User: The target is an MRH domain of the human cation-independent mannose-6-phosphate receptor.

Target: DDCQVTNPSTGHLFDLSSLSGRAGFTAAYSEKGLVYMSICGENENCPPGVGACFGQTRISVGKANKRLRYVDQVLQLVYKDGSPCPSKSGLSYKSVISFVCRPEARPTNRPMLISLDKQTCTLFFSWHTPLACEQ

Starting minibinder: METKVQKIEKEMVAFAEEAIKEGKAKEMENQLWKLFIIAMGNAKNLKEAEEAIKVYQKLDKAIEKAQ

This is the structural model for those sequences.
Amino acid sequence: DDCQVTNPSTGHLFDLSSLSGRAGFTAAYSEKGLVYMSICGENENCPPGVGACFGQTRISVGKANKRLRYVDQVLQLVYKDGSPCPSKSGLSYKSVISFVCRPEARPTNRPMLISLDKQTCTLFFSWHTPLACEQ
Amino acid sequence: METKVQKIEKEMVAFAEEAIKEGKAKEMENQLWKLFIIAMGNAKNLKEAEEAIKVYQKLDKAIEKAQ
């Protein structure tokens, strides 16, 4: 696990390591609320081992990893085992970051929160980047 | 003698029961979740977030009990 994954159908190597770093990025989840996150690693504003957290409170929304996945033609990073979810006993926050090909986007564009799903306690993010393109 | 907490809990359950009678329980759950997310965004520290979580959980439980 090295922030890379190969499309088994085409042989293309996706490599998101250029987005890595403890400084990371932010995404808004409300008018005043931010999520801090790093790609393929922990974020300096979050507790140790945490890849994404709510700002100000540092509540974890998933443990960091470098396990980039290419499943069903979707390039994803999944951070699991966050803080306990208030909506259901036994459920923990997790974050799913989907990377979408955008040839003309700057690689350092911000991730965008798509939804915070109550039933699965999952934050779904989308990130438009040329790094998700096959070329 | 009811405590302040017990009285508030009863009122929350009654409110949820009225929404269920009107067939709006799912709408109430969705609105409660959205309000909770806003409260999380406004929390200045973990203590405030924990308070918001407790309020959310009490209201969510009231909806559950009314069903």
């Amino acid at each position: 696990d090295d922030c890379q994954v190969t499309n088994p159908s085409t042989g293309h190597l996706f490599d998101l390591s250029s987005l890595s770093g403890r400084a990371g990025f932010t995404a808004a989840y409300s008018e005043k609320g931010l999520v801090y996150m790093s790609i393929c690693g922990e974020n300096e504003n979050c507790p140790p081992g945490v890849g994404a957290c709510f700002g100000q409170t540092r509540i974890s929304v998933g443990k960091a990893n470098k396990r980039l996945r290419y499943v069903d033609q979707v390039l994803q990073l999944v951070y699991k085992d966050g803080s306990p979810c208030p909506s259901k006993s036994g459920l923990s926050y997790k974050s799913v970051i989907s990377f979408v090909c955008r040839p003309e986007a700057r690689p350092t564009n911000r991730p965008m929160l798509i939804s915070l799903d109550k039933q699965t306690c999952t934050l779904f993010f989308s990130w438009h980047t040329p790094l998700a393109c096959e070329q | 003698m009811e405590t302040k907490v017990q009285k508030i809990e009863k009122e929350m359950v009654a409110f949820a029961e009225e929404a269920i009678k009107e067939g709006k329980a799912k709408e109430m759950e969705n609105q409660l979740w959205k309000l909770f997310i806003i409260a999380m965004g406004n929390a200045k520290n973990l203590k405030e977030a924990e308070e918001a979580i407790k309020v959310y959980q009490k209201l969510d439980k009231a909806i559950e009990k009314a069903q």

Model: Every structure and outcome here comes from a computed prediction, not a laboratory measurement.

User: What does mutating the binder's Trp33 to Asp do?

Model: Predicted affinity decreases sharply. Trp33, on helix 2, rests against target Ser87, Leu116 and Lys118 and hydrogen-bonds to the Leu116 backbone. The mutant cannot be placed reliably, suggesting that a small, charged side chain is a poor substitute for the ring.

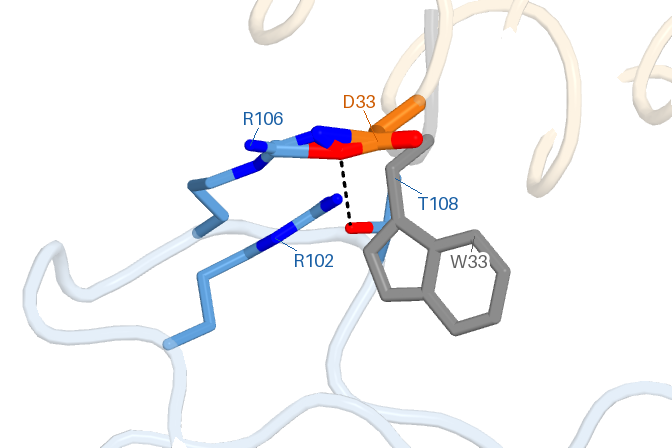
Trp33 to Asp near target Arg102, Arg106 and Thr108, with the old binder overlaid on the new pose (old side chain gray, new orange, target residues blue). These views use one predicted model apiece and draw its polar contacts as dashes; a bond that most other predictions lack is treated as absent in the text.

User: And Ile37 to Leu with Leu46 to Glu?

Model: There is a large decrease in predicted affinity, and the pose becomes uncertain. Originally, Ile37 contacts target Tyr29 and Leu116, while Leu46, on helix 3, meets target Ile59. Either altered branching or a new charge could disrupt these hydrophobic contacts.

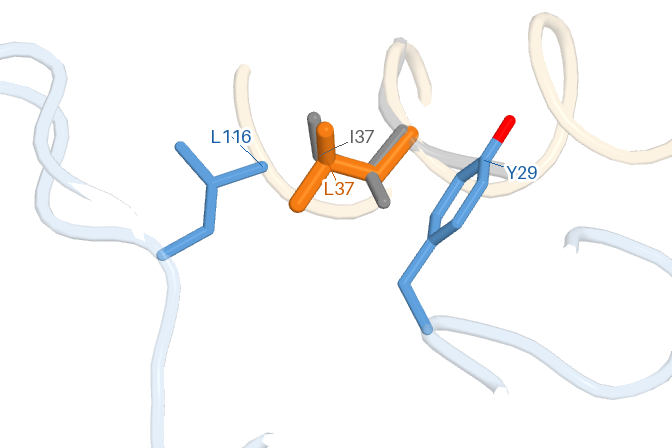
Ile37 to Leu, with target Tyr29 and Leu116.

User: What about Trp33 to Phe with Tyr56 to Phe?

Model: Predicted affinity decreases steeply. Phe lacks both the hydrogen-bond donor of Trp33 and the hydroxyl of Tyr56, which lies against target Pro86 and Ser87. No dependable pose emerges, and neither mutation can be blamed individually.

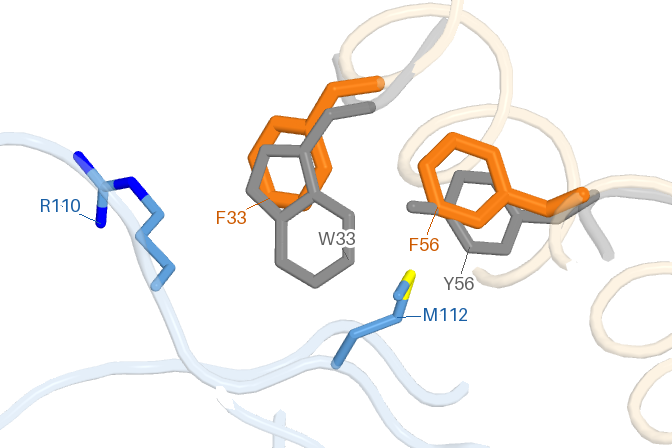
Trp33 to Phe and Tyr56 to Phe near target Arg110 and Met112, with the old binder overlaid on the new pose.

User: Gly41 to Ala with Ala62 to Glu?

Model: Predicted affinity holds about level, so the start remains the running best. Position 41 trades its backbone hydrogen bond to target Tyr29 for one to target Leu34 and gains contact with target Gly33 and Phe54. Binder Glu29 forms a salt bridge with target Lys118, but Trp33 loses its hydrogen bond, so gains and losses may cancel. Position 62 has no lasting contact.

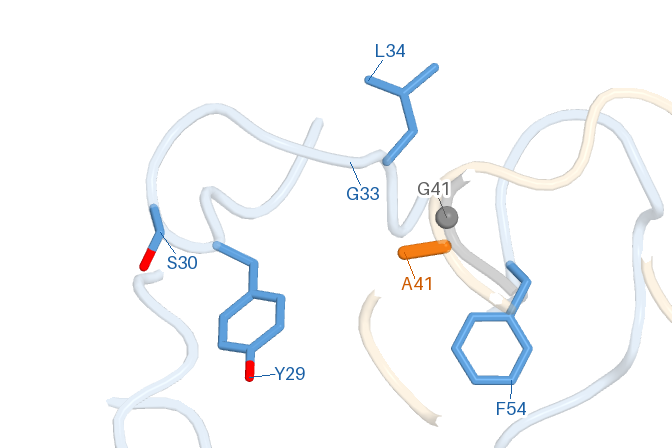
Gly41 to Ala, with target Tyr29, Gly33, Leu34 and Phe54.

User: Ile37 to Tyr with Leu46 to His?

Model: This pair greatly decreases predicted affinity and leaves the binder's placement unclear. Bulkier, more polar rings may fit poorly where aliphatic side chains meet target Tyr29, Leu116 and Ile59.

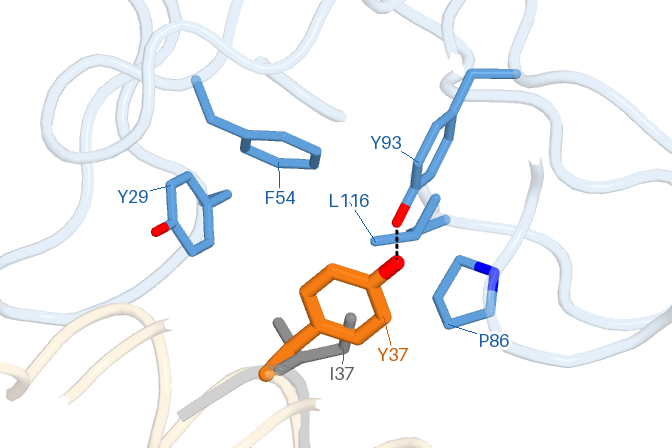
Ile37 to Tyr, with target Tyr29, Phe54 and Leu116.

User: What does Lys34 to Leu do?

Model: Predicted affinity increases, and this mutant becomes the running best. Lys34 has no stable partner, whereas Leu settles against target Tyr29 and Leu116. Covering that hydrophobic surface probably helps, since the accompanying shifts, including the Glu29 salt bridge, also occur in the Ala41 mutant without a net benefit.

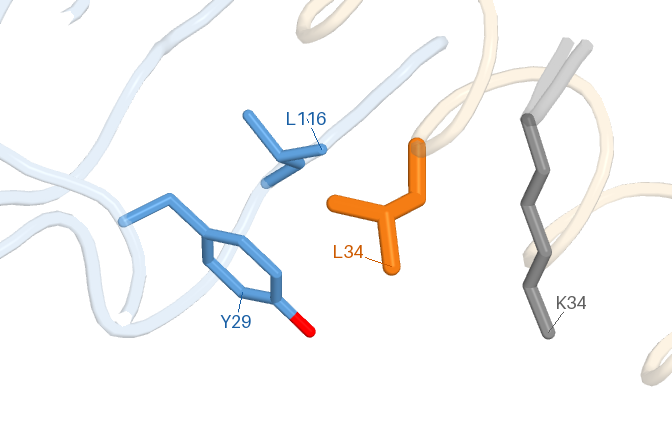
Lys34 to Leu, with target Tyr29 and Leu116.

User: Trp33 to Tyr with Gln57 to Tyr?

Model: Predicted affinity decreases heavily, with no trustworthy pose. In the running best, Trp33 touches target Cys85, Leu116 and Cys121, among others, and Gln57 hydrogen-bonds to the backbone of target Pro86. Disturbing either site could be responsible.

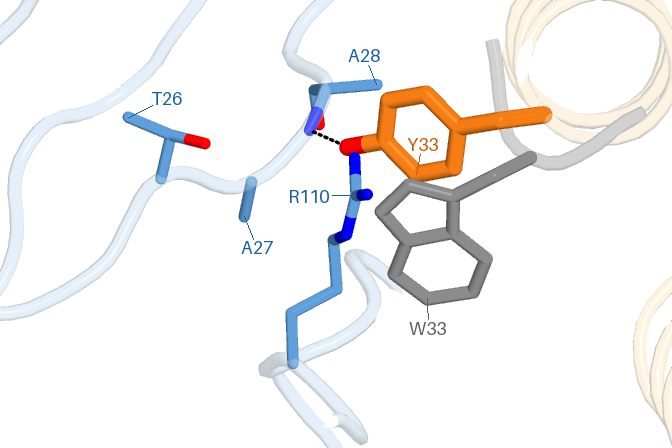
Trp33 to Tyr near target Thr26, Ala27, Ala28 and Arg110, with the old binder overlaid on the new pose.

User: Ile37 to Leu with Met40 to Phe?

Model: The decrease in predicted affinity is large, and the docking is uncertain. Both original residues press against target Phe54, with Ile37 also reaching target Leu116 and Leu123. The replacements remain hydrophobic, so shape seems to matter here.

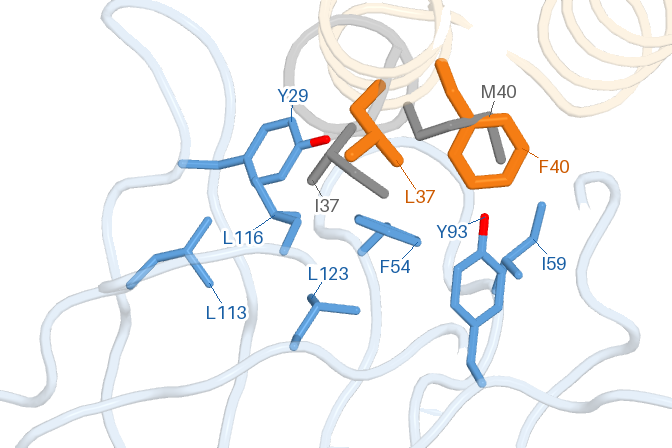
Ile37 to Leu and Met40 to Phe, with target Phe54, Leu116 and Leu123.

User: Gly41 to Phe with Asp60 to Glu?

Model: Predicted affinity decreases sharply, and no convincing pose remains. Gly41 skims target Gly33, Leu34 and Phe54, where a ring may not fit. That seems a likelier cause than lengthening Asp60, since Glu keeps the charge that pairs with target Lys118.

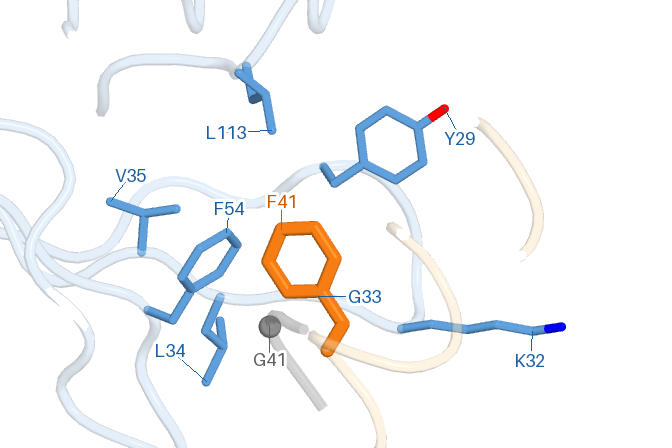
Gly41 to Phe, with target Gly33, Leu34 and Phe54.

User: The binder's Leu34 to Tyr with Leu46 to Met?

Model: Predicted affinity is essentially unchanged, and neither is kept. Tyr34 loses contact with target Tyr29 but stays against target Leu116, adding a hydrogen bond to its backbone. Met46, like Leu, covers target Thr57 and Ile59.

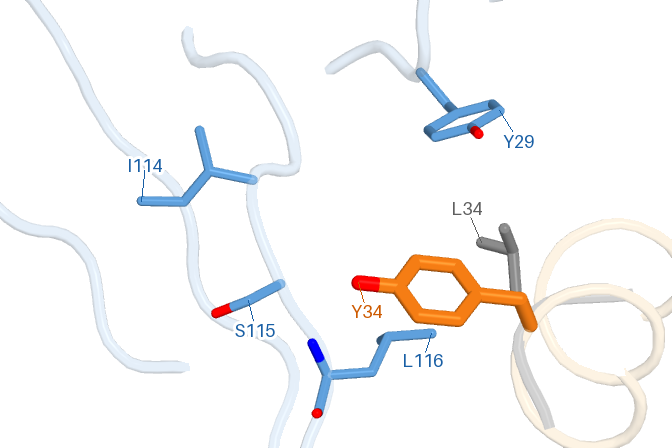
Binder Leu34 to Tyr, with target Tyr29 and Leu116.

User: Met28 to Gln with Trp33 to Phe?

Model: Predicted affinity increases greatly, giving a new running best. Phe33 keeps target Leu116, Lys118 and Cys121, leaves Cys85 and Ser87, and gains Asp117. Binder Glu29 now hydrogen-bonds to target Gln119, and Asn30 reaches target Leu116. Position 28 has no steady contact, though it could act indirectly. The earlier Phe33 mutant lacks Gln28, Leu34 and Tyr56, so the smaller ring's value apparently depends on the rest of the binder.

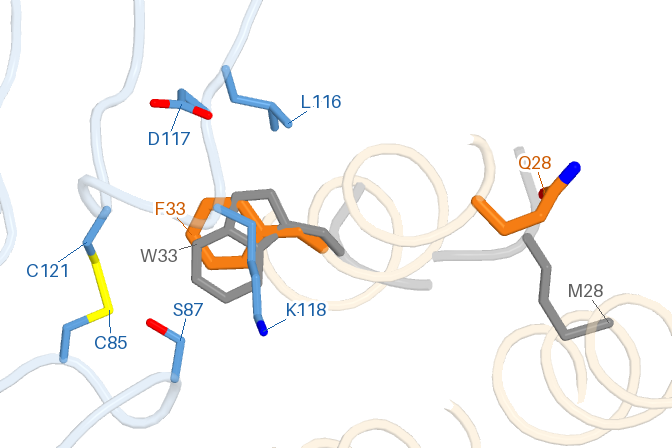
Trp33 to Phe and Met28 to Gln, with target Leu116, Asp117, Lys118 and Cys121.

User: Gly41 to Ala with Ile63 to Met?

Model: A slight increase in predicted affinity makes this the running best. Ala41 sits against target Leu34, which Gly only grazes, perhaps filling a small gap. Binder Ile37 also reaches that leucine, and Glu64 gains a salt bridge to target Lys118. Position 63 makes no persistent contact, but its contribution cannot be separated.

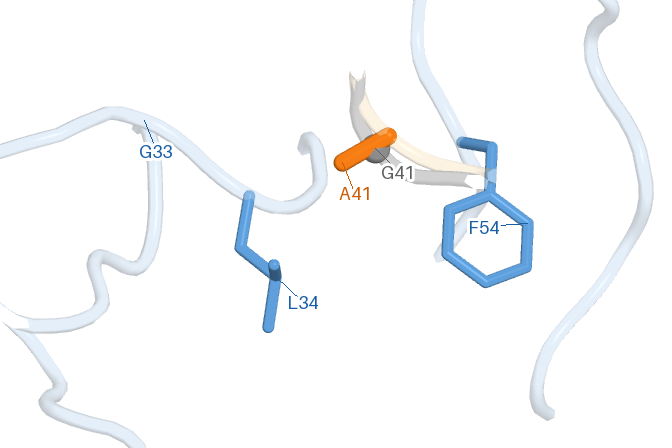
Gly41 to Ala, with target Gly33, Leu34 and Phe54.

User: The binder's Leu34 to Lys with Ala41 to Gly?

Model: Predicted affinity hardly moves, so Leu34 and Ala41 stay. Gly41 makes only glancing contact, but Lys34 now lies along target Tyr29 and Leu116 and hydrogen-bonds to the tyrosine. In this setting, its long hydrocarbon stem may stand in for Leu.

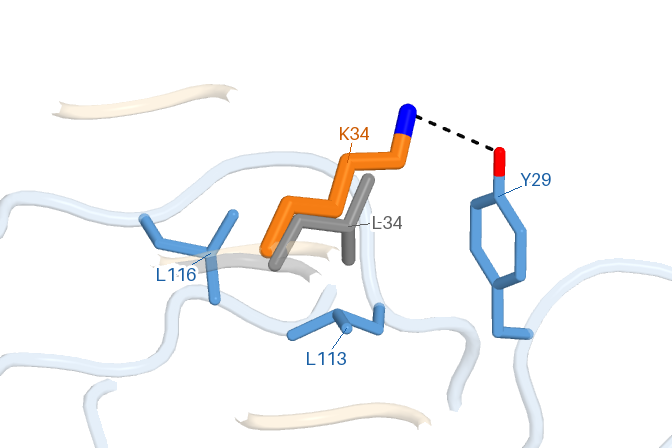
Binder Leu34 to Lys, with target Tyr29, Leu113 and Leu116.

User: Asn30 to His with Asn45 to Ser?

Model: Predicted affinity decreases. Asn30 touches target Leu116 and hydrogen-bonds to the backbone of target Lys118; His does neither, and the Glu64 salt bridge also disappears. Loop position 45 brushes target Thr57 either way, making position 30 the likelier cause.

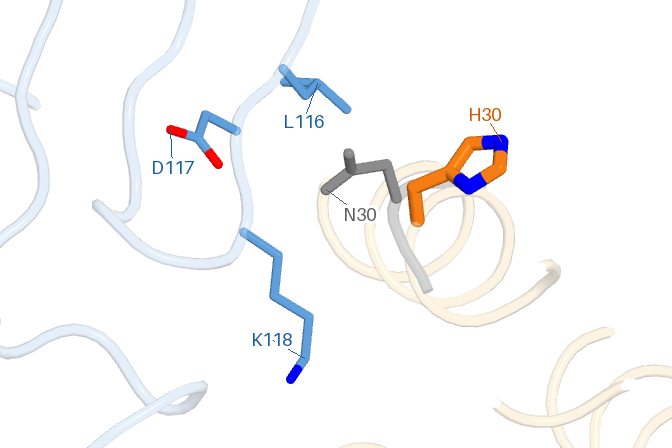
Asn30 to His, with target Leu116, Asp117 and Lys118.

User: Ala43 to Thr?

Model: Predicted affinity stays about the same, and Ala is retained. Either residue in this loop only grazes target Gln56 and Thr57, presumably leaving little to gain or lose.

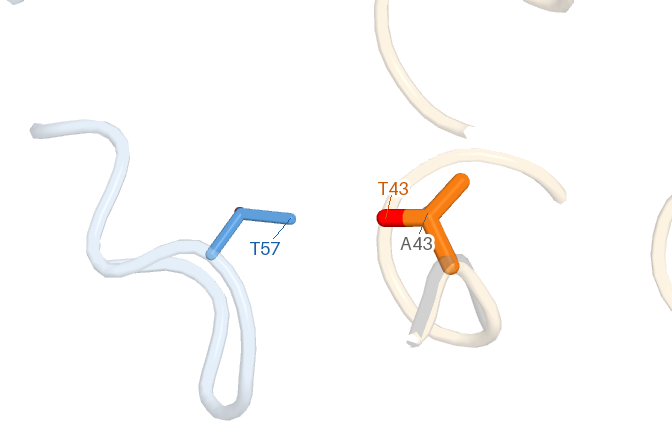
Ala43 to Thr, with target Thr57.

User: Leu46 to Met with Asp60 to Glu?

Model: There is no appreciable change in predicted affinity, so the running best stands. Met46 preserves the contacts with target Thr57 and Ile59, and Glu60 keeps the salt bridge to target Lys118. This tolerance points to Phe41 as the problem in the earlier Glu60 mutant.

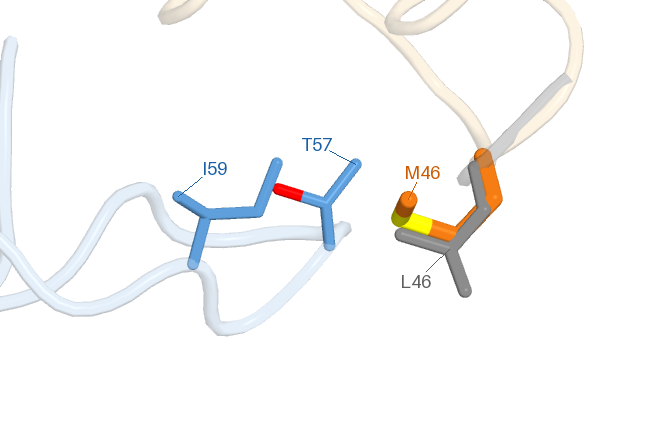
Leu46 to Met, with target Thr57 and Ile59.

User: Which design is best overall, and what does this target want?

Model: The best carries Met28 to Gln, Trp33 to Phe, Lys34 to Leu, Gly41 to Ala and Ile63 to Met. Its interface is confidently modelled, and its predicted affinity is far above the starting design's.

Final sequence: METKVQKIEKEMVAFAEEAIKEGKAKEQENQLFLLFIIAMANAKNLKEAEEAIKVYQKLDKAMEKAQ

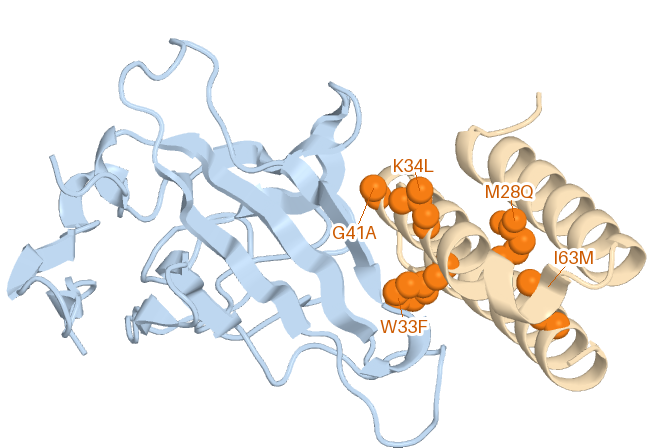
The final complex, with the target pale blue, the binder pale orange and side chains that differ from the start as orange spheres.

The predictions favor a closely fitted hydrophobic face on helix 2: an aromatic ring at 33 against target Leu116 and Lys118 (Phe in this background), Ile37 and Met40 against target Phe54, and small Ala or Gly at 41. Position 34 suits a side chain that covers target Leu116, such as Leu, while Leu or Met at 46 covers target Ile59.

Around that face, they favor Asn30 and Gln57 hydrogen-bonding to the target backbone, Tyr56 beside target Ser87, and acidic residues at 60 and 64 near target Lys118. They disfavor Asp at 33 and, on the less certain evidence of paired mutations, His at 30, a bulky ring at 41, reshaped side chains at 37 and 40, and polar residues at 46.